Reshaping a minibinder against HypA

Our target was HypA, the hydrogenase maturation nickel metallochaperone from Thermoplasmata: MYRIPKEEEIRGVLYKVLRRHGSFSSLSKLRHAILEELKKINEEYTVSIKRTRIIAARAGFVKVDVKKKHGKKKFEKCPVCGGKLREIKNLSLLGKEVVVGYKCELCKYKGKIYEVPVRYSFHLTK

Our starting binder was a minibinder of 63 residues: NEYFDFYELEAIEELYAVIEEFPNKSYEKIYQVFYDLTEGEISEKVKKKVDEILDEFIKEKNQ

Predicted starting complex, target first:
Amino acid sequence: MYRIPKEEEIRGVLYKVLRRHGSFSSLSKLRHAILEELKKINEEYTVSIKRTRIIAARAGFVKVDVKKKHGKKKFEKCPVCGGKLREIKNLSLLGKEVVVGYKCELCKYKGKIYEVPVRYSFHLTK
Amino acid sequence: NEYFDFYELEAIEELYAVIEEFPNKSYEKIYQVFYDLTEGEISEKVKKKVDEILDEFIKEKNQ
């Protein structure tokens, strides 16, 4: 009924669509372009939005730009690539260390406390 | 009340993507694909919304 391609196949198609289109202004548009190409290989192929985001964010040839807004959710993992987040700390007026944001160990994501992504754009870096 | 966080909105968008990709499949098949793609990592709040969306989709399909 449906099949899930290996990450390597998705990455190859990702490169192909970025070379062809230059950039994508949303995760949904990127996924649709990838899905269209995957179905040429095997029409039973599908790919999730989440997996598209993570594979694209971890690919060495993709620049991911992120628009953020104020949000309530604390992230356990990077909201772009799913990697580990490290705390960014500063001193309060009382001299105690406080967490002011997070940065990702794997990709270039960096965000303040209470910032959440609302839009991704994807560009070829190479 | 109607507020969904980033991950919850992504899961809802995933459901719409599945519906678009498999428009002629049954409610159970659409839900199964959605469940597999989200790896069962959905909140009860999202599950309730998914049921509402699928119920509405099936009603419109039968009209």
């Amino acid at each position: 009924m449906y099949r899930i391609p290996k990450e390597e196949e998705i990455r190859g198609v990702l490169y192909k669509v970025l070379r062809r289109h230059g950039s994508f202004s949303s995760l949904s548009k990127l996924r649709h372009a990838i899905l269209e190409e995957l179905k040429k290989i095997n029409e039973e192929y599908t790919v999730s939005i989440k997996r598209t985001r993570i594979i694209a964010a971890r690919a060495g040839f993709v620049k991911v730009d992120v628009k953020k807004k104020h949000g309530k959710k604390k992230f356990e993992k990077c909201p772009v690539c799913g990697g580990k987040l490290r705390e960014i700390k500063n001193l309060s007026l009382l001299g105690k260390e406080v967490v002011v944001g997070y940065k990702c160990e794997l990709c270039k994501y960096k965000g303040k406390i209470y910032e959440v992504p609302v839009r991704y754009s994807f560009h070829l870096t190479k | 009340n109607e507020y969904f966080d980033f991950y919850e909105l992504e899961a809802i968008e995933e459901l719409y993507a599945v519906i678009e990709e498999f428009p002629n499949k049954s409610y159970e098949k659409i839900y199964q694909v959605f469940y597999d793609l989200t790896e069962g990592e959905i909140s009860e709040k999202v599950k309730k919304k998914v049921d509402e969306i699928l119920d509405e989709f099936i009603k419109e399909k039968n009209q």

Every structure and outcome here came from computation, and none was checked at the bench.

The binder's first helix lay across the target, running from F75 and P117, past I49, K50 and R53, to R31 and K39. Its second helix met the target's Y2 and S48. The site was rich in positive charge, which the binder answered with acidic side chains. Each swap was made in the binder, on the best design so far, which I'll call the baseline.

We began with F to P at position 6 and I to F at position 58. F6, early in the first helix, rested against the target's F75, P117 and Y120, while I58, in the third helix, made no lasting contact. Predicted binding moved upward, and this became the baseline. The proline sat against the target's F75, V116 and P117, the binder's Y7 picked up target P79, and F58 stayed off the interface. Proline often suits the start of a helix, but neither swap was tried alone.

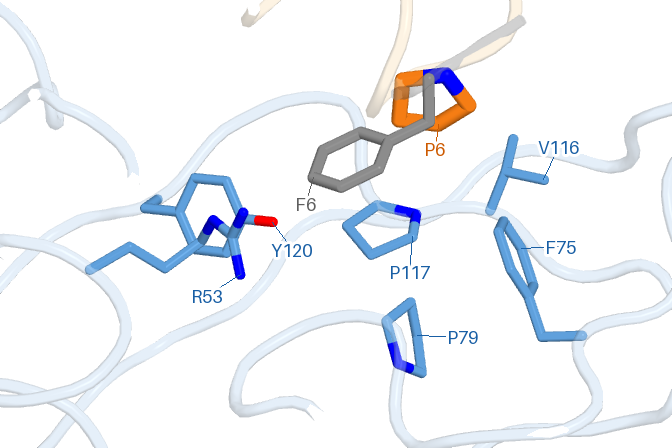
F to P at position 6, with the old side chain gray, the new one orange, and target residues including F75, V116 and P117 blue. The close-ups each come from a single predicted structure, whose polar contacts are dashed; the text follows the consensus of the predictions, so the two can differ.

Next came E to Y at position 21. This first-helix glutamate formed salt bridges with the target's R31 and K39 and a hydrogen bond with its T46. Compared with the baseline, the swap produced far looser predicted binding. The binder could not be placed reliably, probably because a bulky, neutral ring could not replace a carboxylate between two positive charges.

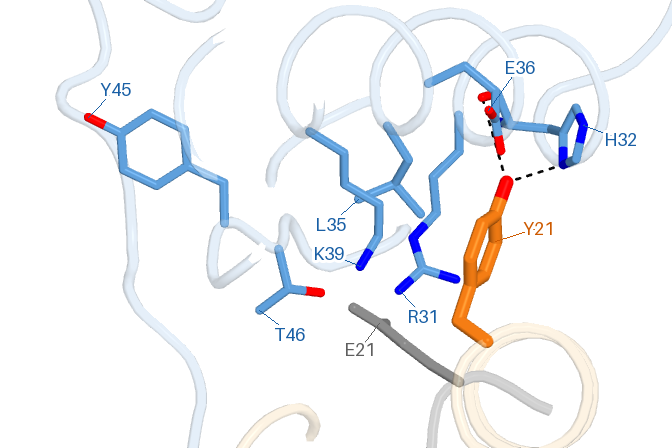
E to Y at position 21, with the target's R31, L35, K39 and T46.

Another design paired E to L at position 14 with E to Y at position 20, both in the first helix. E14 lay against the target's S48 and I49 and hydrogen-bonded to the I49 backbone, whereas E20 only grazed target H32. The prediction was a large setback. No trustworthy arrangement emerged. Leucine's side chain cannot make that hydrogen bond, which made it the likelier cause, though the tyrosine may have contributed.

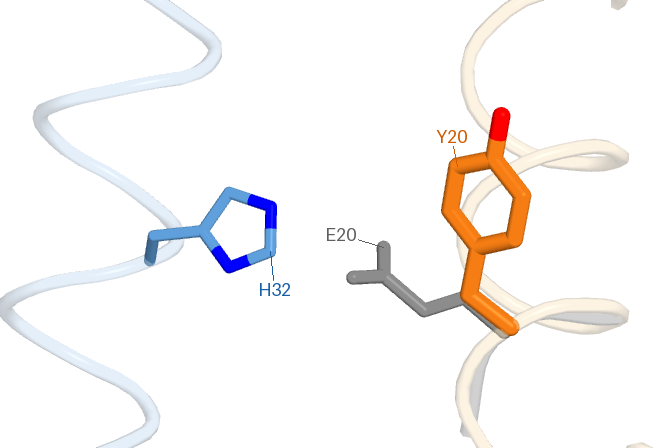
E to Y at position 20, overlaid on the earlier pose beside the target's H32.

Then came Y to F at position 7 with E to M at position 21. Y7, in the first helix, touched the target's F75 and P79 and hydrogen-bonded to its backbone at C78 and P79, while E21 bridged target R31 and K39. The design was predicted to lose affinity. Phenylalanine kept the ring contacts without the hydrogen bonds, and methionine merely brushed the target's R31, L35 and T46. Both swaps removed polar interactions, so either could have been responsible.

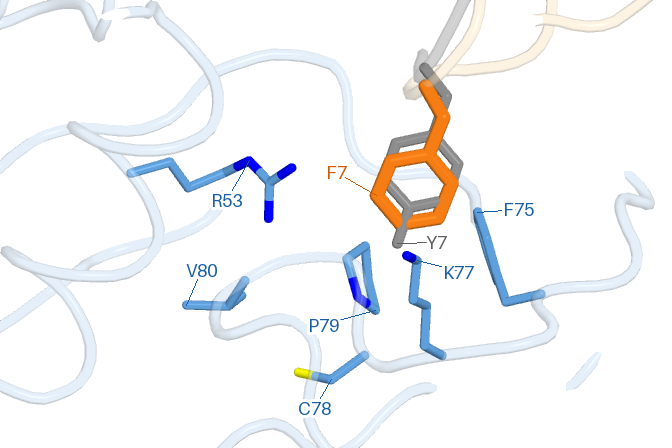
Y to F at position 7, with the target's F75, C78 and P79.

The following design combined Y to R at position 7 with K to Y at position 25. Y7 had the ring contacts and hydrogen bonds just described, and K25, in a loop, had no regular partner. According to the prediction, the pair made the binder better at holding the target, and it became the baseline. Y25 hydrogen-bonded to the backbone of target M1, a plausible source of the gain. R7 sat near the target's R53, a pairing of like charges that did not explain an improvement.

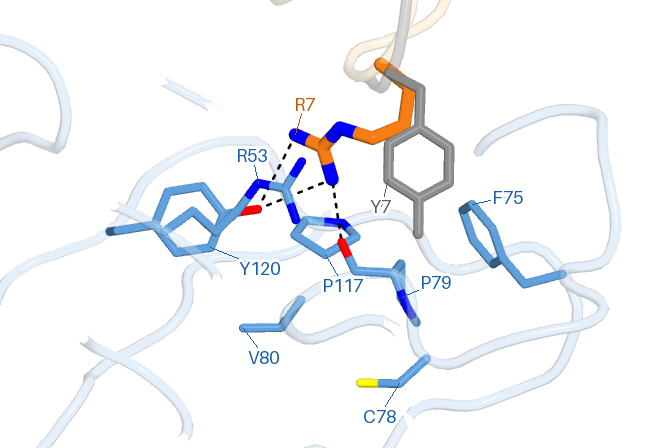
Y to R at position 7, with the target's R53, F75 and P79.

We moved to D to K at position 5 and L to R at position 37. D5, in a loop, made a salt bridge with target K73, and L37, in the second helix, leaned on target S48. With both swaps in place, binding was expected to fall far below the baseline. The binder found no dependable position, perhaps because two new positive side chains were repelled by an already basic surface.

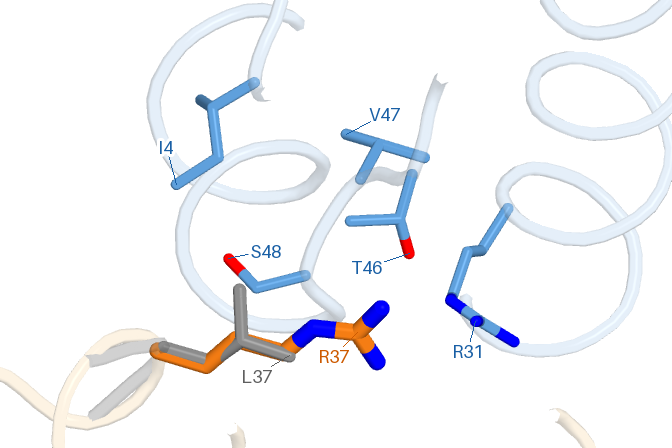
L to R at position 37, overlaid on the earlier pose near the target's R31, T46 and S48.

After that came D to I at position 36 and E to R at position 39. D36, in the second helix, hydrogen-bonded to target Y2, and E39, in the loop beyond, paired with target K50. Computed binding went sharply downward, leaving the geometry uncertain. Isoleucine offered no side-chain hydrogen bond and arginine would have faced a lysine, so both swaps may have hurt.

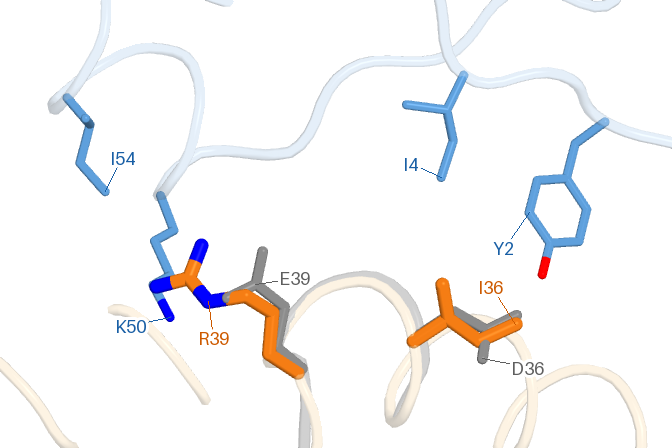
D to I at position 36 and E to R at position 39, overlaid on the earlier pose with the target's Y2 and K50.

Now consider V to I at position 33, where the second-helix valine nestled against the target's Y2. Set against the baseline, this produced looser modelled binding. Isoleucine still touched the same ring, so the contacts did not explain the loss, although its extra carbon may have fitted less comfortably.

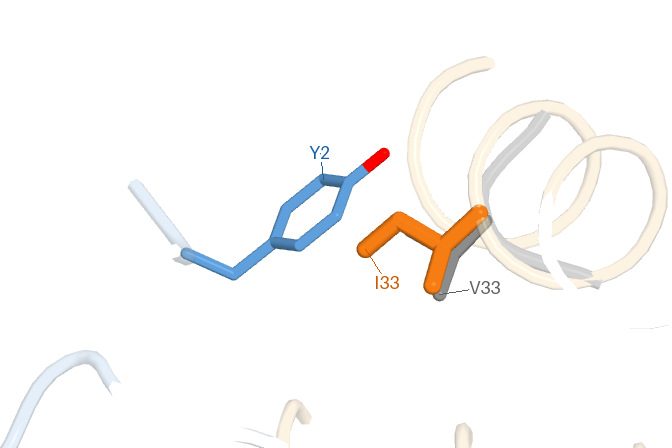
V to I at position 33, beside the target's Y2.

A related design made Y to R at position 25 and V to L at position 33. The old residues held the start of the target chain, the tyrosine at the M1 backbone and the valine at Y2. In sum, this was a large predicted setback. Arginine only skimmed target M1, while leucine stayed against target Y2. The lost hydrogen bond may have mattered, as may another enlargement at position 33.

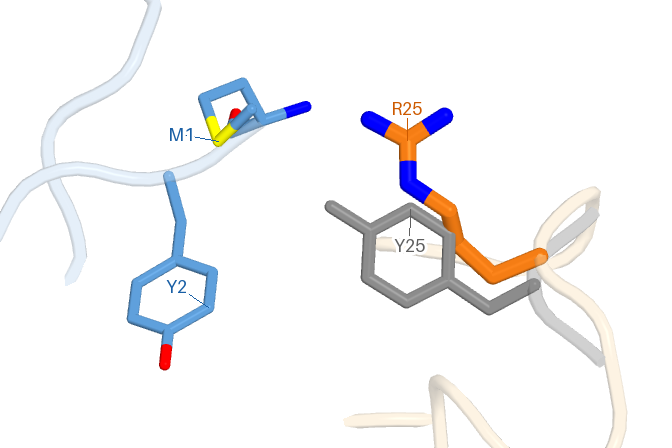
Y to R at position 25, with the target's M1 and Y2.

Back on the first helix, the swap was E to Q at position 10. The glutamate touched target I49 and formed a salt bridge with target R53. This design was expected to lose much of its affinity, and no reliable complex was obtained. Glutamine has nearly the same shape without the charge, which suggested that the salt bridge was an anchor.

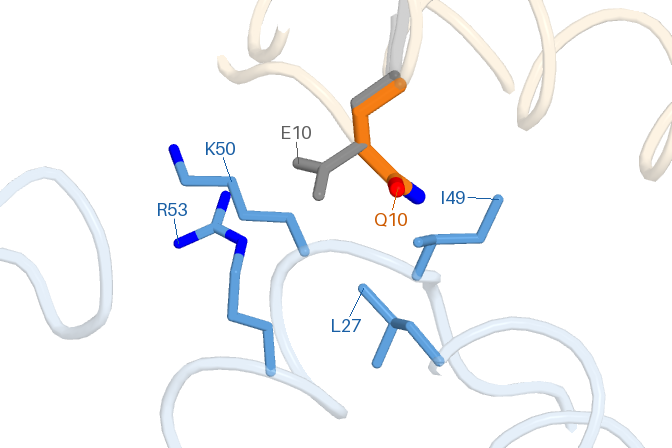
E to Q at position 10, overlaid on the earlier pose with the target's I49, K50 and R53.

Then we had E to N at position 14 and L to F at position 37. In this baseline E14 hydrogen-bonded to the target backbone at both I49 and K50, and both old residues touched target S48. By the prediction, the binder became far worse at holding the target. Its new contacts could not be trusted. Asparagine may have been too short to reach the backbone, or phenylalanine awkward beside the serine.

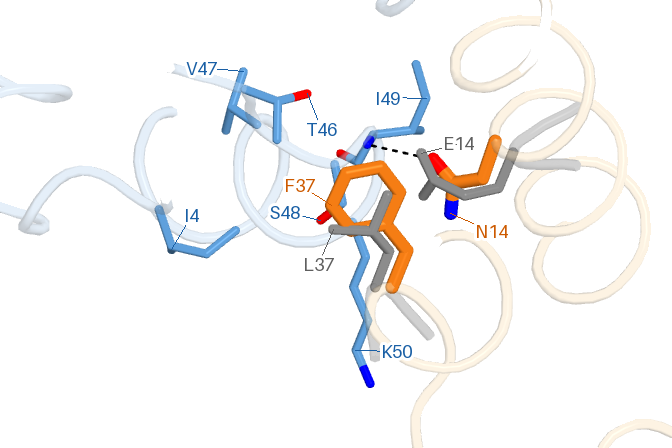
E to N at position 14 and L to F at position 37, with the target's S48, I49 and K50.

The next pair was A to G at position 17 and V to N at position 33. A17, in the first helix, scarcely reached target R31, and V33 lay on target Y2. Once these were swapped, binding was expected to decrease steeply, and the placement was unresolved. Glycine and asparagine both tend to weaken helices, and asparagine would also have made a nonpolar contact polar.

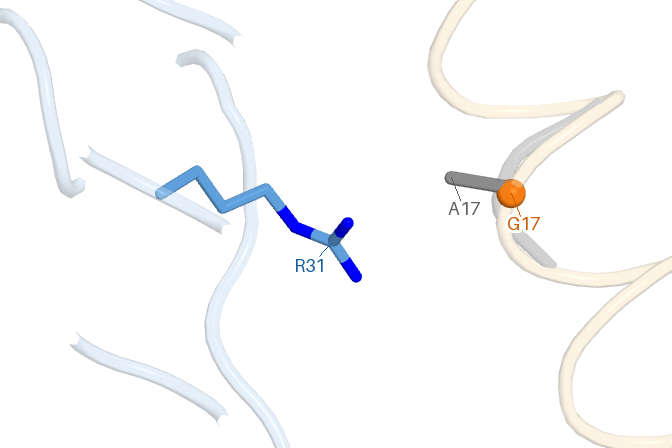
A to G at position 17, overlaid on the earlier pose beside the target's R31.

E to I at position 14 came on its own, replacing the glutamate that lay along target S48 and bonded to the backbone of target I49 and K50. The predicted direction was strongly downward, with no credible bound arrangement. Here the loss belonged to one position. Together with the leucine and asparagine designs, it suggested a need for a carboxylate that could reach the backbone amides at the start of the target's helix.

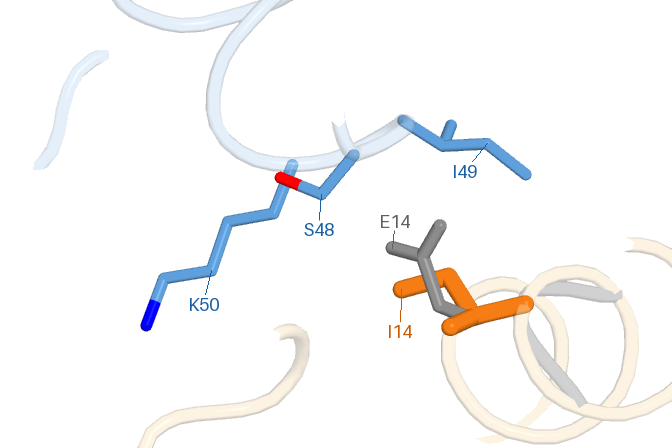
E to I at position 14, overlaid on the earlier pose with the target's S48, I49 and K50.

On the second helix came V to P at position 33 and L to F at position 37, where the old residues touched target Y2 and S48 respectively. Relative to the baseline, these gave much looser computed binding, and the binder's placement was doubtful. Proline within a helix probably disrupted it, so the phenylalanine could not be judged separately.

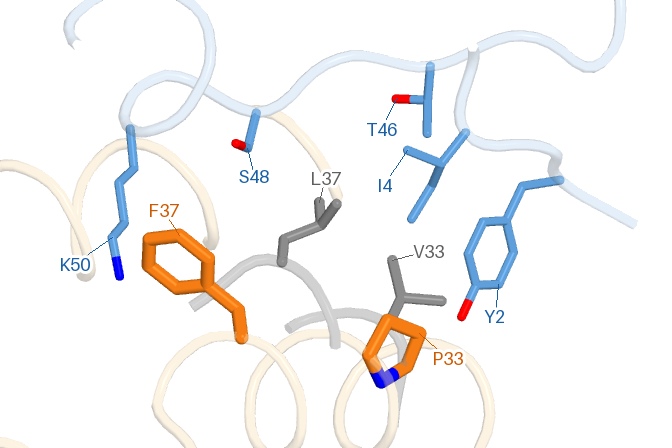
V to P at position 33 and L to F at position 37, overlaid on the earlier pose with the target's Y2, T46 and S48.

Another design joined R to D at position 7 with E to D at position 10. R7 sat near target R53, while E10 paired with that same arginine and touched target I49. The computed verdict was a major setback. D7 hardly reached target R53, and D10 kept the salt bridge but lost target I49. Elsewhere, binder E21 left target L35 and binder E39 lost its bridge to target K50. The shorter acid at position 10 may have pulled the binder out of register, though it was never tried alone.

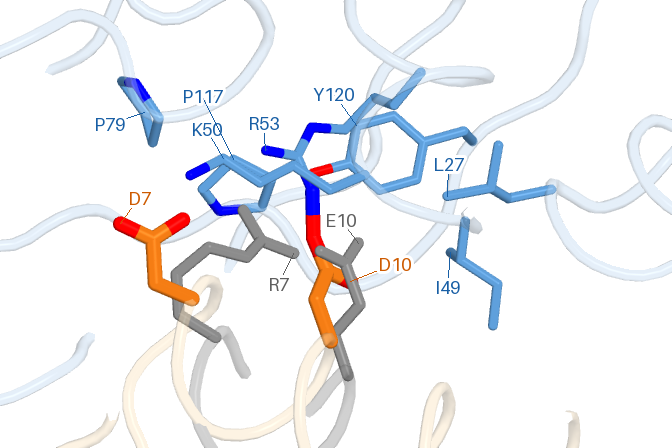
R to D at position 7 and E to D at position 10, with the target's I49, R53 and P79.

We turned to L to H at position 37, where leucine touched only the target's S48. This design was predicted to gain affinity, and it became the baseline. Histidine hydrogen-bonded to target T46 and lay along target T46, V47 and S48, while the binder's F22 also gained contact with that threonine. A compact polar ring seemed to suit this hydroxyl-bearing loop better than leucine had.

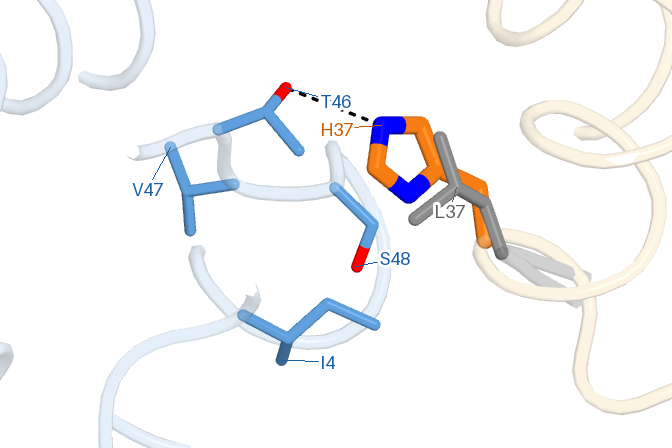
L to H at position 37, with the target's T46, V47 and S48.

That design was the best overall, with a confidently modelled interface and far better predicted binding than the start. It carried P6, R7, Y25, H37 and F58, and its sequence was: NEYFDPRELEAIEELYAVIEEFPNYSYEKIYQVFYDHTEGEISEKVKKKVDEILDEFFKEKNQ

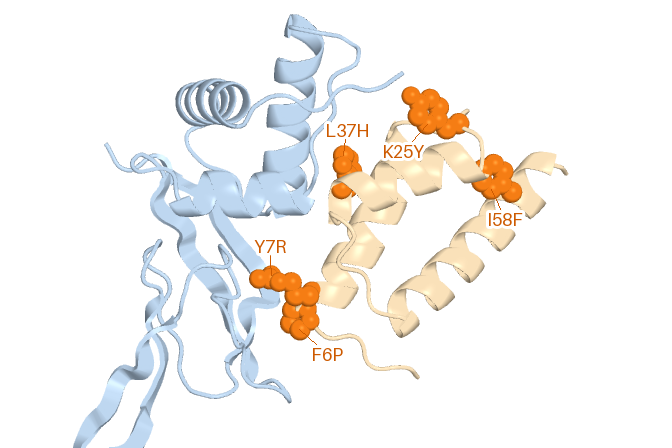
The whole final complex, with the target pale blue, the binder pale orange, and side chains that differ from the start as orange spheres.

So what did this target want? Above all, the predictions favored three glutamates along the binder's first helix: position 10 against target R53, position 14 against the backbone of target I49 and K50, and position 21 between target R31 and K39. On the second helix they favored a small valine at 33 against target Y2 and a hydrogen-bonding histidine at 37 against target T46. Proline at 6, arginine at 7, tyrosine at 25 and the acids at 5, 36 and 39 had support only from paired swaps, as did phenylalanine at 58, away from the interface.

The predictions argued against neutralizing any of the three glutamates or enlarging position 33. Less directly, they argued against shortening those glutamates, turning acids positive opposite the target's lysines, or putting glycine or proline in the middle of the binding helices.